A tryptophan on a loop is the landmark of this site, which lies on a bacterial nitroreductase domain-containing protein. Our binder was a 64-residue minibinder. Every structure and binding effect described here was computed, and none was measured.

The target's sequence: MDLYEAIERRRTIRKFKTPATEEQLRRIITAGSKAPSRRNTQFWEVVIVDDPALIEKIGERKYVLNRGNKPREEKVSPELEAYAQRQKDSFANASLILVYYGIVQTSWAVAFDAASAWLFIENICLAAVAEGLGTRIATFWEGAEKDISQIVQVPEGMALAAAISIGVPAEEPGLRTPKPQEKWLHRNRY

The starting binder: SRELTEEELAEVAEEVMRLMRSPSVKEIERLAREALRERGFDESQLEELVDRVLVAVQEDMEIS

Here is the predicted structure of the unmutated complex.
């Protein structure tokens, strides 16, 4: 697939038919590792999660987070319940990877290392499209990111950038219309 | 009780995003209650309406 075609086609996919093959996943992760990084330090780590029990735990933690950090037995509105359930459902029938970056204590560079991890992630998303696949990015906050790290036994000193679902799309999102360039593109002055 | 329109929901969610210092469900809920009270919704409506704002704010936080 042409690079510009992959960029044009890339859309968030929230429903999947089947996971990536092992060979596809290896190629996609390799593409991620070609991203630029702060001083070429490559302070990223990837955890491939293919154990169904771990995928379930990660998806359930996302569900709880998006449910107002309320456990399944606690009542919430139907709209919040449906939203949280959709966030969990997006983990189904897909490969899962977790992308981490190192936190160097006392280093001012943490913001740049986080940015480097997101360059890695975008390469993954584009490579997945080139493989005929789609991706979904999930983020975690308010302690959920630490709970994910405990599930997969990632040590302290590493920050979770995102969980990426990768698989054959079970939906076809419509075209995305970017903002007109005149709203954000400037020449010589703002 | 009056209904929260989609336009009002978007306005409340945008206000919460502007005022929120970091991602926090507790802070989103607090700010949502304040914004809804300022718009004249009564306490009997807040529990469900805050959940709607929480959905809208979380959708705004998604990378997509």
């Amino acid at each position: 697939m042409d690079l510009y075609e992959a960029i044009e086609r890339r859309r968030t996919i929230r429903k999947f038919k089947t996971p990536a093959t092992e060979e596809q996943l290896r190629r996609i992760i390799t593409a991620g590792s070609k991203a630029p990084s702060r001083r070429n330090t490559q302070f990223w780590e990837v955890v491939i999660v293919d154990d169904p029990a771990l995928i379930e735990k990660i998806g359930e933690r996302k569900y709880v987070l998006n449910r107002g950090n309320k456990p399944r037995e606690e009542k919430v509105s139907p709209e919040l319940e449906a939203y949280a359930q959709r966030q969990k459902d997006s983990f189904a029938n897909a490969s899962l990877i977790l992308v981490y970056y190192g936190i160097v204590q006392t280093s001012w560079a943490v913001a740049f290392d986080a940015a480097s991890a997101w360059l890695f992630i975008e390469n993954i998303c584009l490579a997945a499209v080139a493989e005929g696949l789609g991706t979904r990015i999930a983020t975690f906050w308010e302690g959920a990111e630490k709970d994910i790290s405990q599930i997969v036994q990632v040590p302290e000193g590493m920050a979770l950038a995102a969980a990426i679902s990768i698989g054959v799309p079970a939906e076809e999102p419509g075209l995305r219309t970017p903002k007109p360039q005149e709203k954000w593109l400037h020449r010589n002055r703002y | 009780s009056r209904e929260l329109t989609e336009e009002e929901l978007a306005e409340v969610a945008e206000e919460v995003m502007r005022l929120m210092r970091s991602p926090s469900v507790k802070e989103i809920e607090r700010l949502a209650r304040e914004a809804l009270r300022e718009r004249g919704f009564d306490e009997s409506q807040l529990e469900e309406l805050v959940d709607r704002v929480l959905v809208a704010v979380q959708e705004d936080m998604e990378i997509s």

That tryptophan, the target's Trp141, lay against binder residues Pro23, Gln58 and Met61. The binder's third helix ran along the target's Glu79, Leu80 and Tyr83, and its tail reached Arg14 and Ile137. Each step edited the current lead, meaning the best binder so far.

## Step 1: Gln58→Asn and Glu59→Arg

In the third helix, Gln58 hydrogen-bonded to the target's Asn66 and packed against Asn66, Tyr83 and Trp141, while Glu59 leaned on Tyr83. The variant complex was predicted to bind less tightly than the current lead. Asn58 kept the hydrogen bonds but packed only against Tyr83, and Arg59 sat near the target's like-charged Arg86. Lost packing or repulsion could have been responsible.

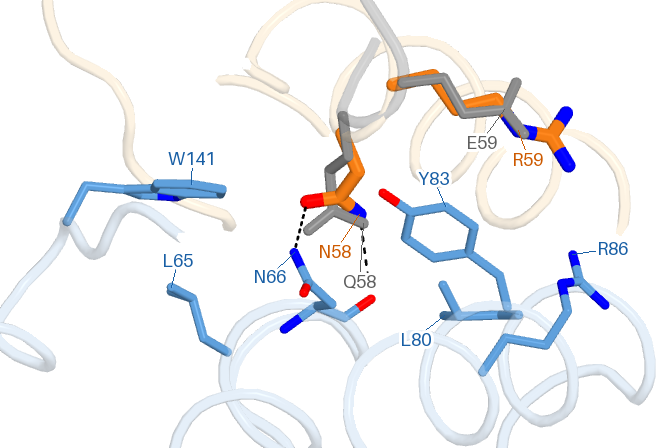
Gln58→Asn and Glu59→Arg near target Asn66, Tyr83, Arg86 and Trp141, with old side chains gray, new ones orange and target residues blue. The close-ups each come from a single predicted structure, whose polar contacts are dashed; some don't hold up in repeat predictions, and the text doesn't count them.

## Step 2: Leu54→Val and Val55→Met

Both helix residues touched the target's Leu80, and Val55 also met Glu79 and Tyr83. This binder was expected to bind far less avidly than the lead. Met55 kept those partners, but the shorter Val54 left Leu80, and salt bridges to the target's Glu79 and Arg14 disappeared. A gap at 54 or crowding at 55 may have disturbed the fit.

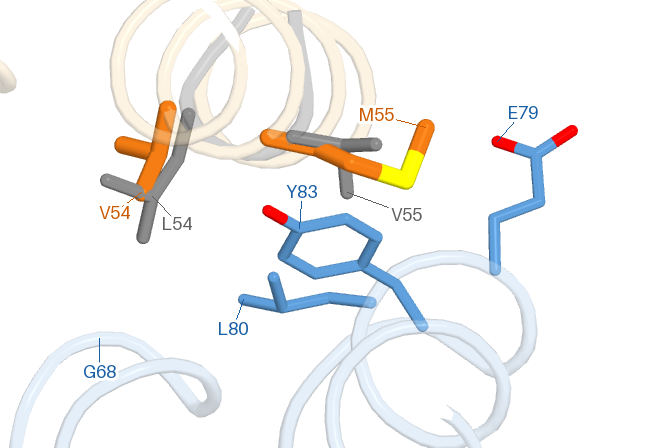
Leu54→Val and Val55→Met with target Gly68, Glu79, Leu80 and Tyr83.

## Step 3: Leu54→Phe

Here Leu54, resting on the target's Leu80, changed alone. Predicted binding strength seemed level with the lead, which stayed in place. The ring also reached the target's Gly68 and Trp141, while binder Val55 lost touch with Glu79. There was apparently room for bulk, but little reward.

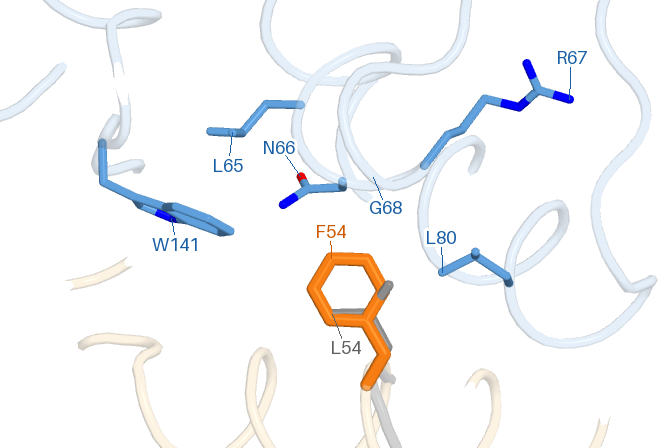
Leu54→Phe with target Gly68, Leu80 and Trp141.

## Step 4: Ser24→Lys

Ser24, in the loop before the second helix, hydrogen-bonded to the target's Glu142. The variant's modelled hold was much weaker. Despite the opposite charges, lysine found no steady partner, and binder residues 23 and 25 lost the target's Trp141, Gly68 and Glu142. This loop probably needed a small side chain to sit close.

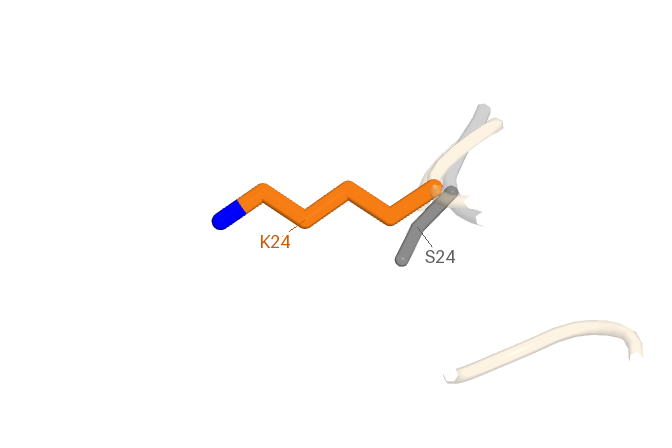
Ser24→Lys, with the old binder laid onto the new pose and no target residue near enough to draw.

## Step 5: Glu59→Tyr and Ser64→Leu

Glu59 lay against the target's Tyr83, and the terminal Ser64 only grazed Arg10, Thr12 and Arg14. Following these edits, the binder was predicted to bind far less tightly. It could not be placed reliably on the target, so no contacts explained the loss.

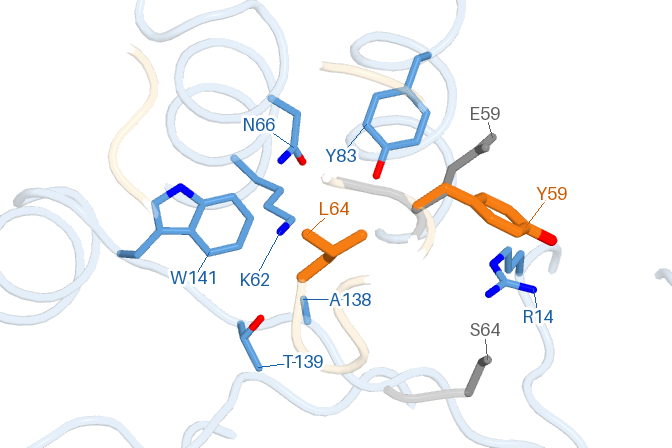
Glu59→Tyr and Ser64→Leu laid onto the earlier design's pose, near target Arg14, Tyr83 and Trp141.

## Step 6: Val25→Asn

At the start of the second helix, Val25 touched the target's Gly68, and its backbone hydrogen-bonded to Glu142. The edit gave a predicted affinity gain and was carried forward. Asparagine kept both contacts and added hydrogen bonds to the target's Trp141 and Leu65 backbone. Its amide likely satisfied polar groups that valine could not.

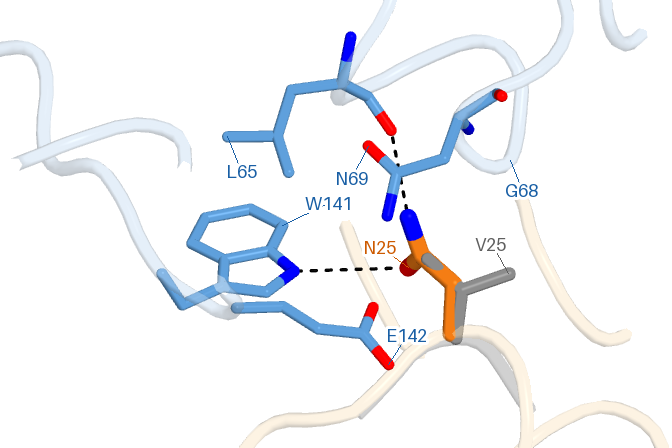
Val25→Asn with target Leu65, Gly68, Trp141 and Glu142.

## Step 7: Ile63→Pro

In the new lead's tail, Ile63 packed against the target's Trp118 and Ile137. The modelled complex bound far less tightly. Proline left both for a backbone hydrogen bond to the target's Arg11, and binder Asn25 lost its bond to Trp141. Proline's restricted backbone may have unsettled the pose.

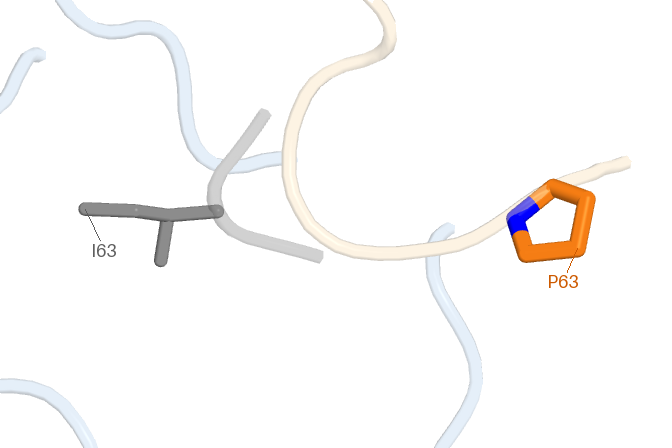
Ile63→Pro, with the old binder laid onto the new pose and no target residue near enough to draw.

## Step 8: Glu6→Lys and Gln58→Phe

Glu6, in the first helix, had no steady partner, while Gln58 still hydrogen-bonded to the target's Asn66 and packed against Tyr83 and Trp141. This binder was expected to bind more avidly, and both edits joined the lead. Phe58 gave up the hydrogen bonds but packed against all three residues, and binder Asn25 now touched the target's Asn69. A ring plausibly suited the aromatic neighbours, although Lys6, still clear of the target, was never tested separately.

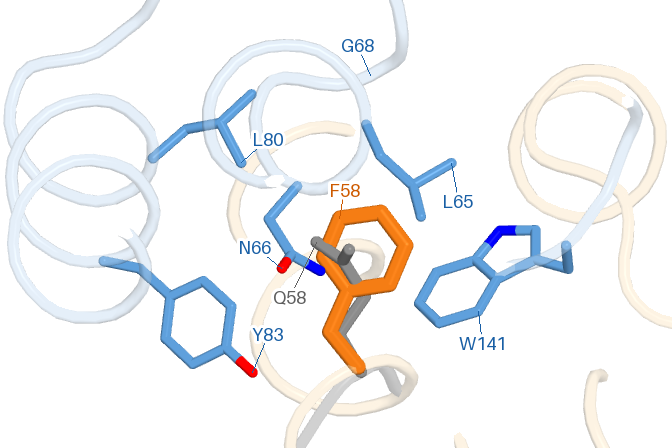
Gln58→Phe with target Asn66, Tyr83 and Trp141.

## Step 9: Ser24→His and Ser64→Arg

Ser24 touched and hydrogen-bonded to the target's Glu142, and Ser64 brushed Arg10, Thr12 and Arg14. Computed binding strength seemed far below the lead's. His24 kept the contact but not the hydrogen bond, and Arg64 brought positive charge close to the target's Arg14. Either could have hurt.

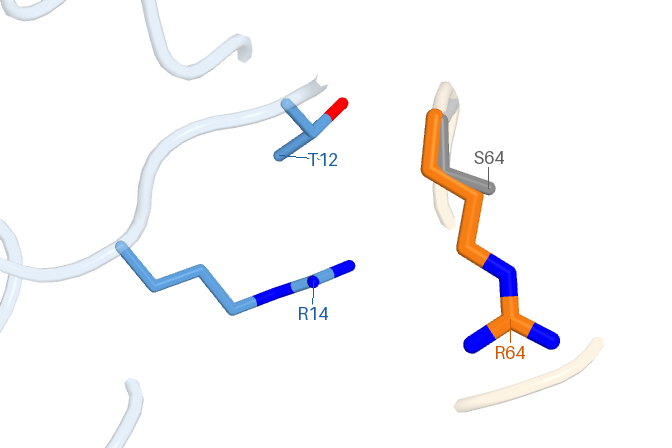
Ser64→Arg with target Thr12 and Arg14.

## Step 10: Ile63→Pro

This edit returned on the updated lead, where Ile63 touched the target's Ile137. The predicted hold was again much weaker. This time proline did pack against the target's Trp118 and Ile137, but binder Glu62 lost its links to Arg14 and Tyr83, turning to Lys62 and Thr139 on the target. Both proline results pointed more to backbone shape than to missing packing.

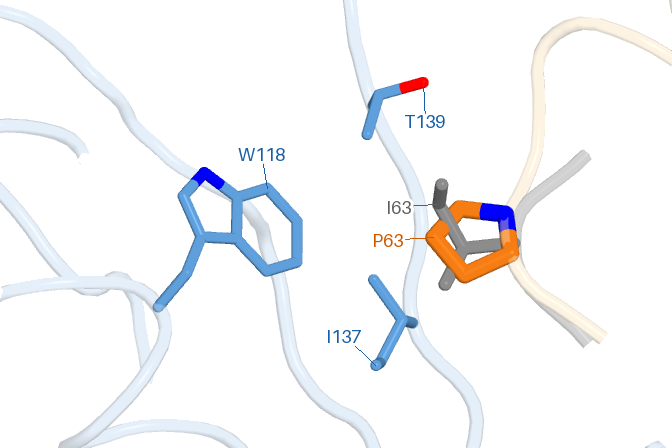
Ile63→Pro with target Trp118, Ile137 and Thr139.

## Step 11: Glu47→Pro

Glu47, in the third helix, made no steady contact with the target. After the edit, the binder was predicted to bind about as tightly, and the lead stood. Proline touched nothing either, and was perhaps tolerated because it sat early in the helix.

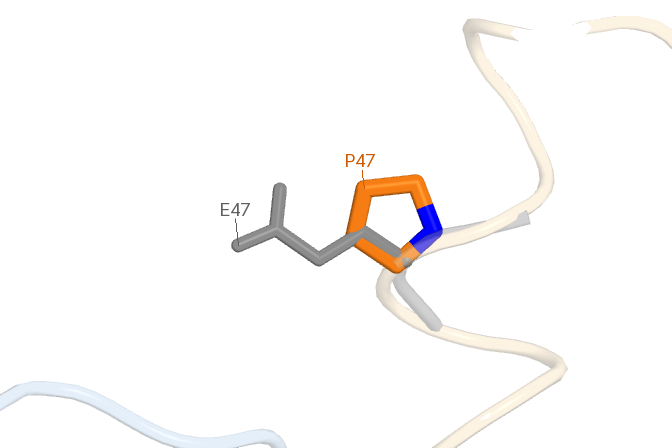
Glu47→Pro, with no target residue near enough to draw.

## Step 12: Glu59→Lys

Glu59 was still resting on the target's Tyr83. The prediction was roughly equal affinity, so the lead remained. Lysine kept that contact despite the target's nearby Arg86. Charge here seemed to matter little, which hinted that Asn58 was the costlier edit in step 1.

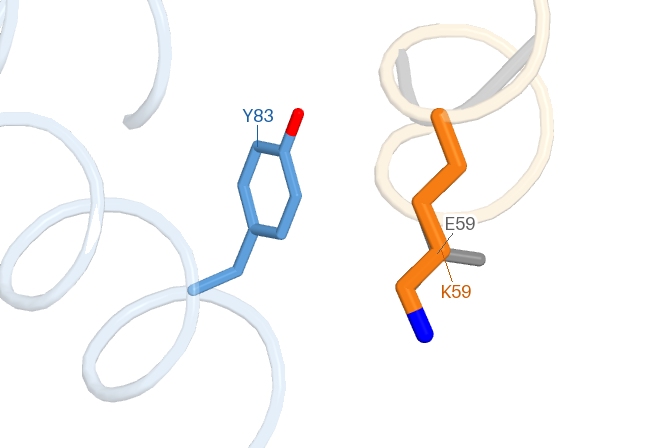
Glu59→Lys with target Tyr83.

## Step 13: Asn25→Gly and Phe58→Met

Asn25's side chain hydrogen-bonded to the target's Leu65, Asn69 and Trp141, and Phe58 packed against Asn66, Tyr83 and Trp141. The variant complex was computed to bind far less tightly. Gly25 kept only the backbone bond to Glu142, whereas Met58 retained the ring's partners. The lost amide was a likely cause, though methionine may have contributed.

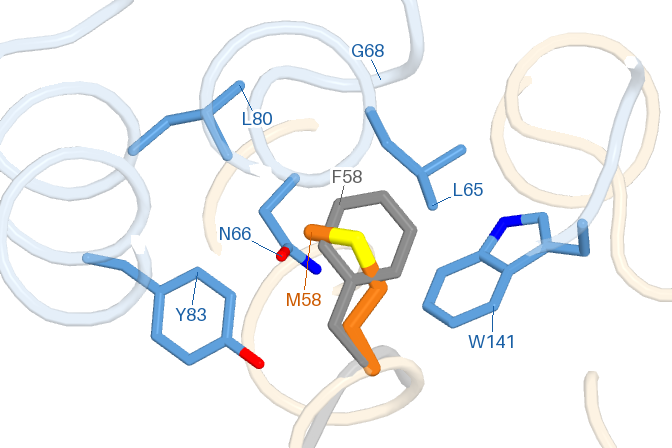
Phe58→Met with target Asn66, Tyr83 and Trp141.

## Step 14: Asp51→Glu and Ile63→Val

Asp51, in the third helix, hydrogen-bonded to the side chain and backbone of the target's Ser77 and touched Leu80; Ile63 lay on Ile137. This binder was expected to bind less avidly. Glu51 kept its bonds and added a salt bridge to the target's Lys70, and Val63 still met Ile137. Binder Asn25 and Val55 lost some packing, but the contacts offered no clear explanation.

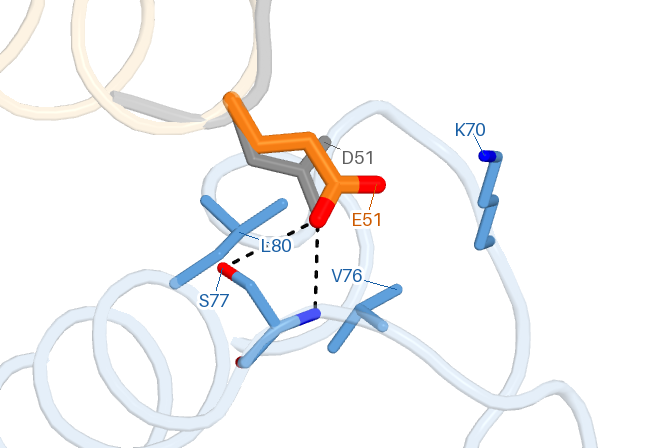
Asp51→Glu with target Lys70, Val76, Ser77 and Leu80.

## Step 15: Asp51→Asn

Now Asp51, the partner of the target's Ser77, changed alone. Predicted binding strength seemed lower than the lead's. Asparagine still touched Ser77 and Leu80, but the hydrogen bonds were gone. A carboxylate was probably the better acceptor for that serine.

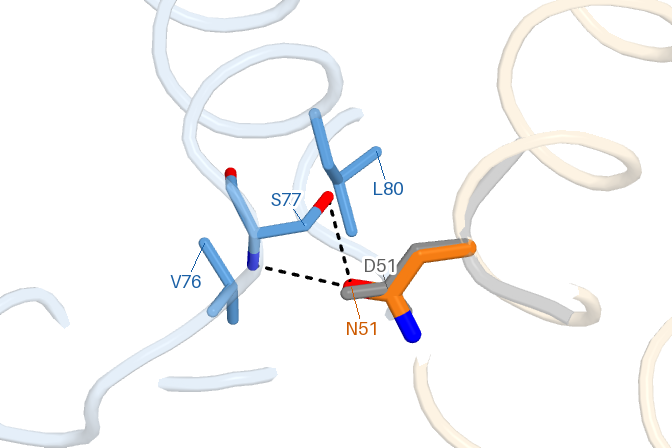
Asp51→Asn with target Val76, Ser77 and Leu80.

## Step 16: Glu62→Ile and Ile63→Phe

In the tail, Glu62 formed a salt bridge with the target's Arg14 and a hydrogen bond with Tyr83, and Ile63 touched Ile137. The modelled hold was much weaker. Ile62 hardly reached either partner, while Phe63 packed against the target's Trp118 and Ile137. Losing the acid may have cost most, although the ring's own effect was unknown.

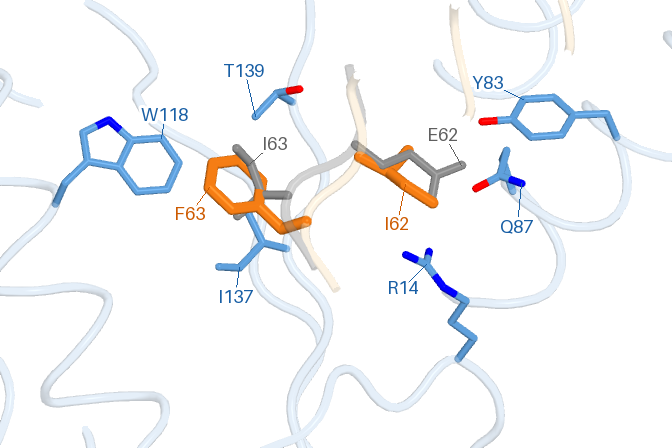
Glu62→Ile and Ile63→Phe with target Arg14, Tyr83, Trp118 and Ile137.

## Step 17: Leu54→Met and Ser64→Thr

Leu54 sat on the target's Leu80, and Ser64 skimmed Arg10, Thr12 and Arg14. Following these edits, the binder was predicted to bind about as tightly, and neither was kept. Both new residues had the same partners as before, so these conservative swaps apparently changed little.

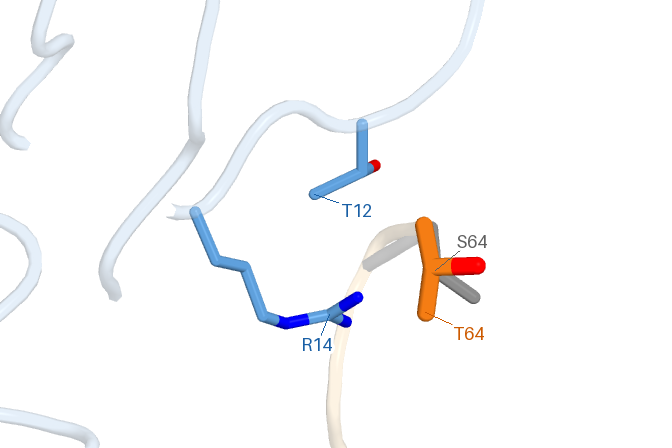
Ser64→Thr with target Thr12 and Arg14.

## What the predictions favor

The best design overall came from step 8. It carried Glu6→Lys, Val25→Asn and Gln58→Phe, had a confidently modelled interface, and was predicted to bind more tightly than the start.

Its sequence: SRELTKEELAEVAEEVMRLMRSPSNKEIERLAREALRERGFDESQLEELVDRVLVAVFEDMEIS

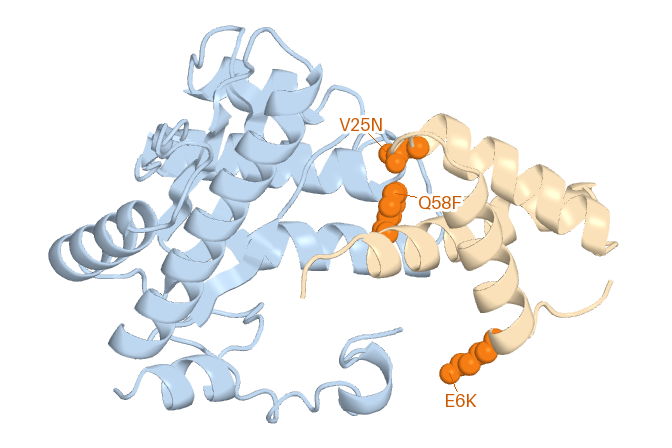
The final complex, with the target pale blue, the binder pale orange and the side chains that differ from the start as orange spheres.

The predictions favored surrounding the target's Trp141 with polar and aromatic partners. Binder position 25 did best with asparagine, which hydrogen-bonded to that tryptophan and the neighbouring loop. Position 58 appeared to suit phenylalanine against Trp141 and Tyr83, though it arrived with a second edit.

Around that centre, the models favored a small serine at 24 for the target's Glu142, aspartate at 51 for Ser77, and probably glutamate at 62 for Arg14 and Tyr83. Hydrophobic side chains completed the interface: leucine, methionine or phenylalanine at 54 and valine at 55 against the target's Leu80, and isoleucine at 63 against Ile137. Positions 47 and 59 allowed some freedom.

The clearest things to avoid were lysine at 24, asparagine at 51 and proline at 63. Paired edits also cast doubt on shortening 25, 54 or 58, and on bulky or positive side chains at 64, beside the target's arginines. Extra contacts alone did not ensure tighter predicted binding.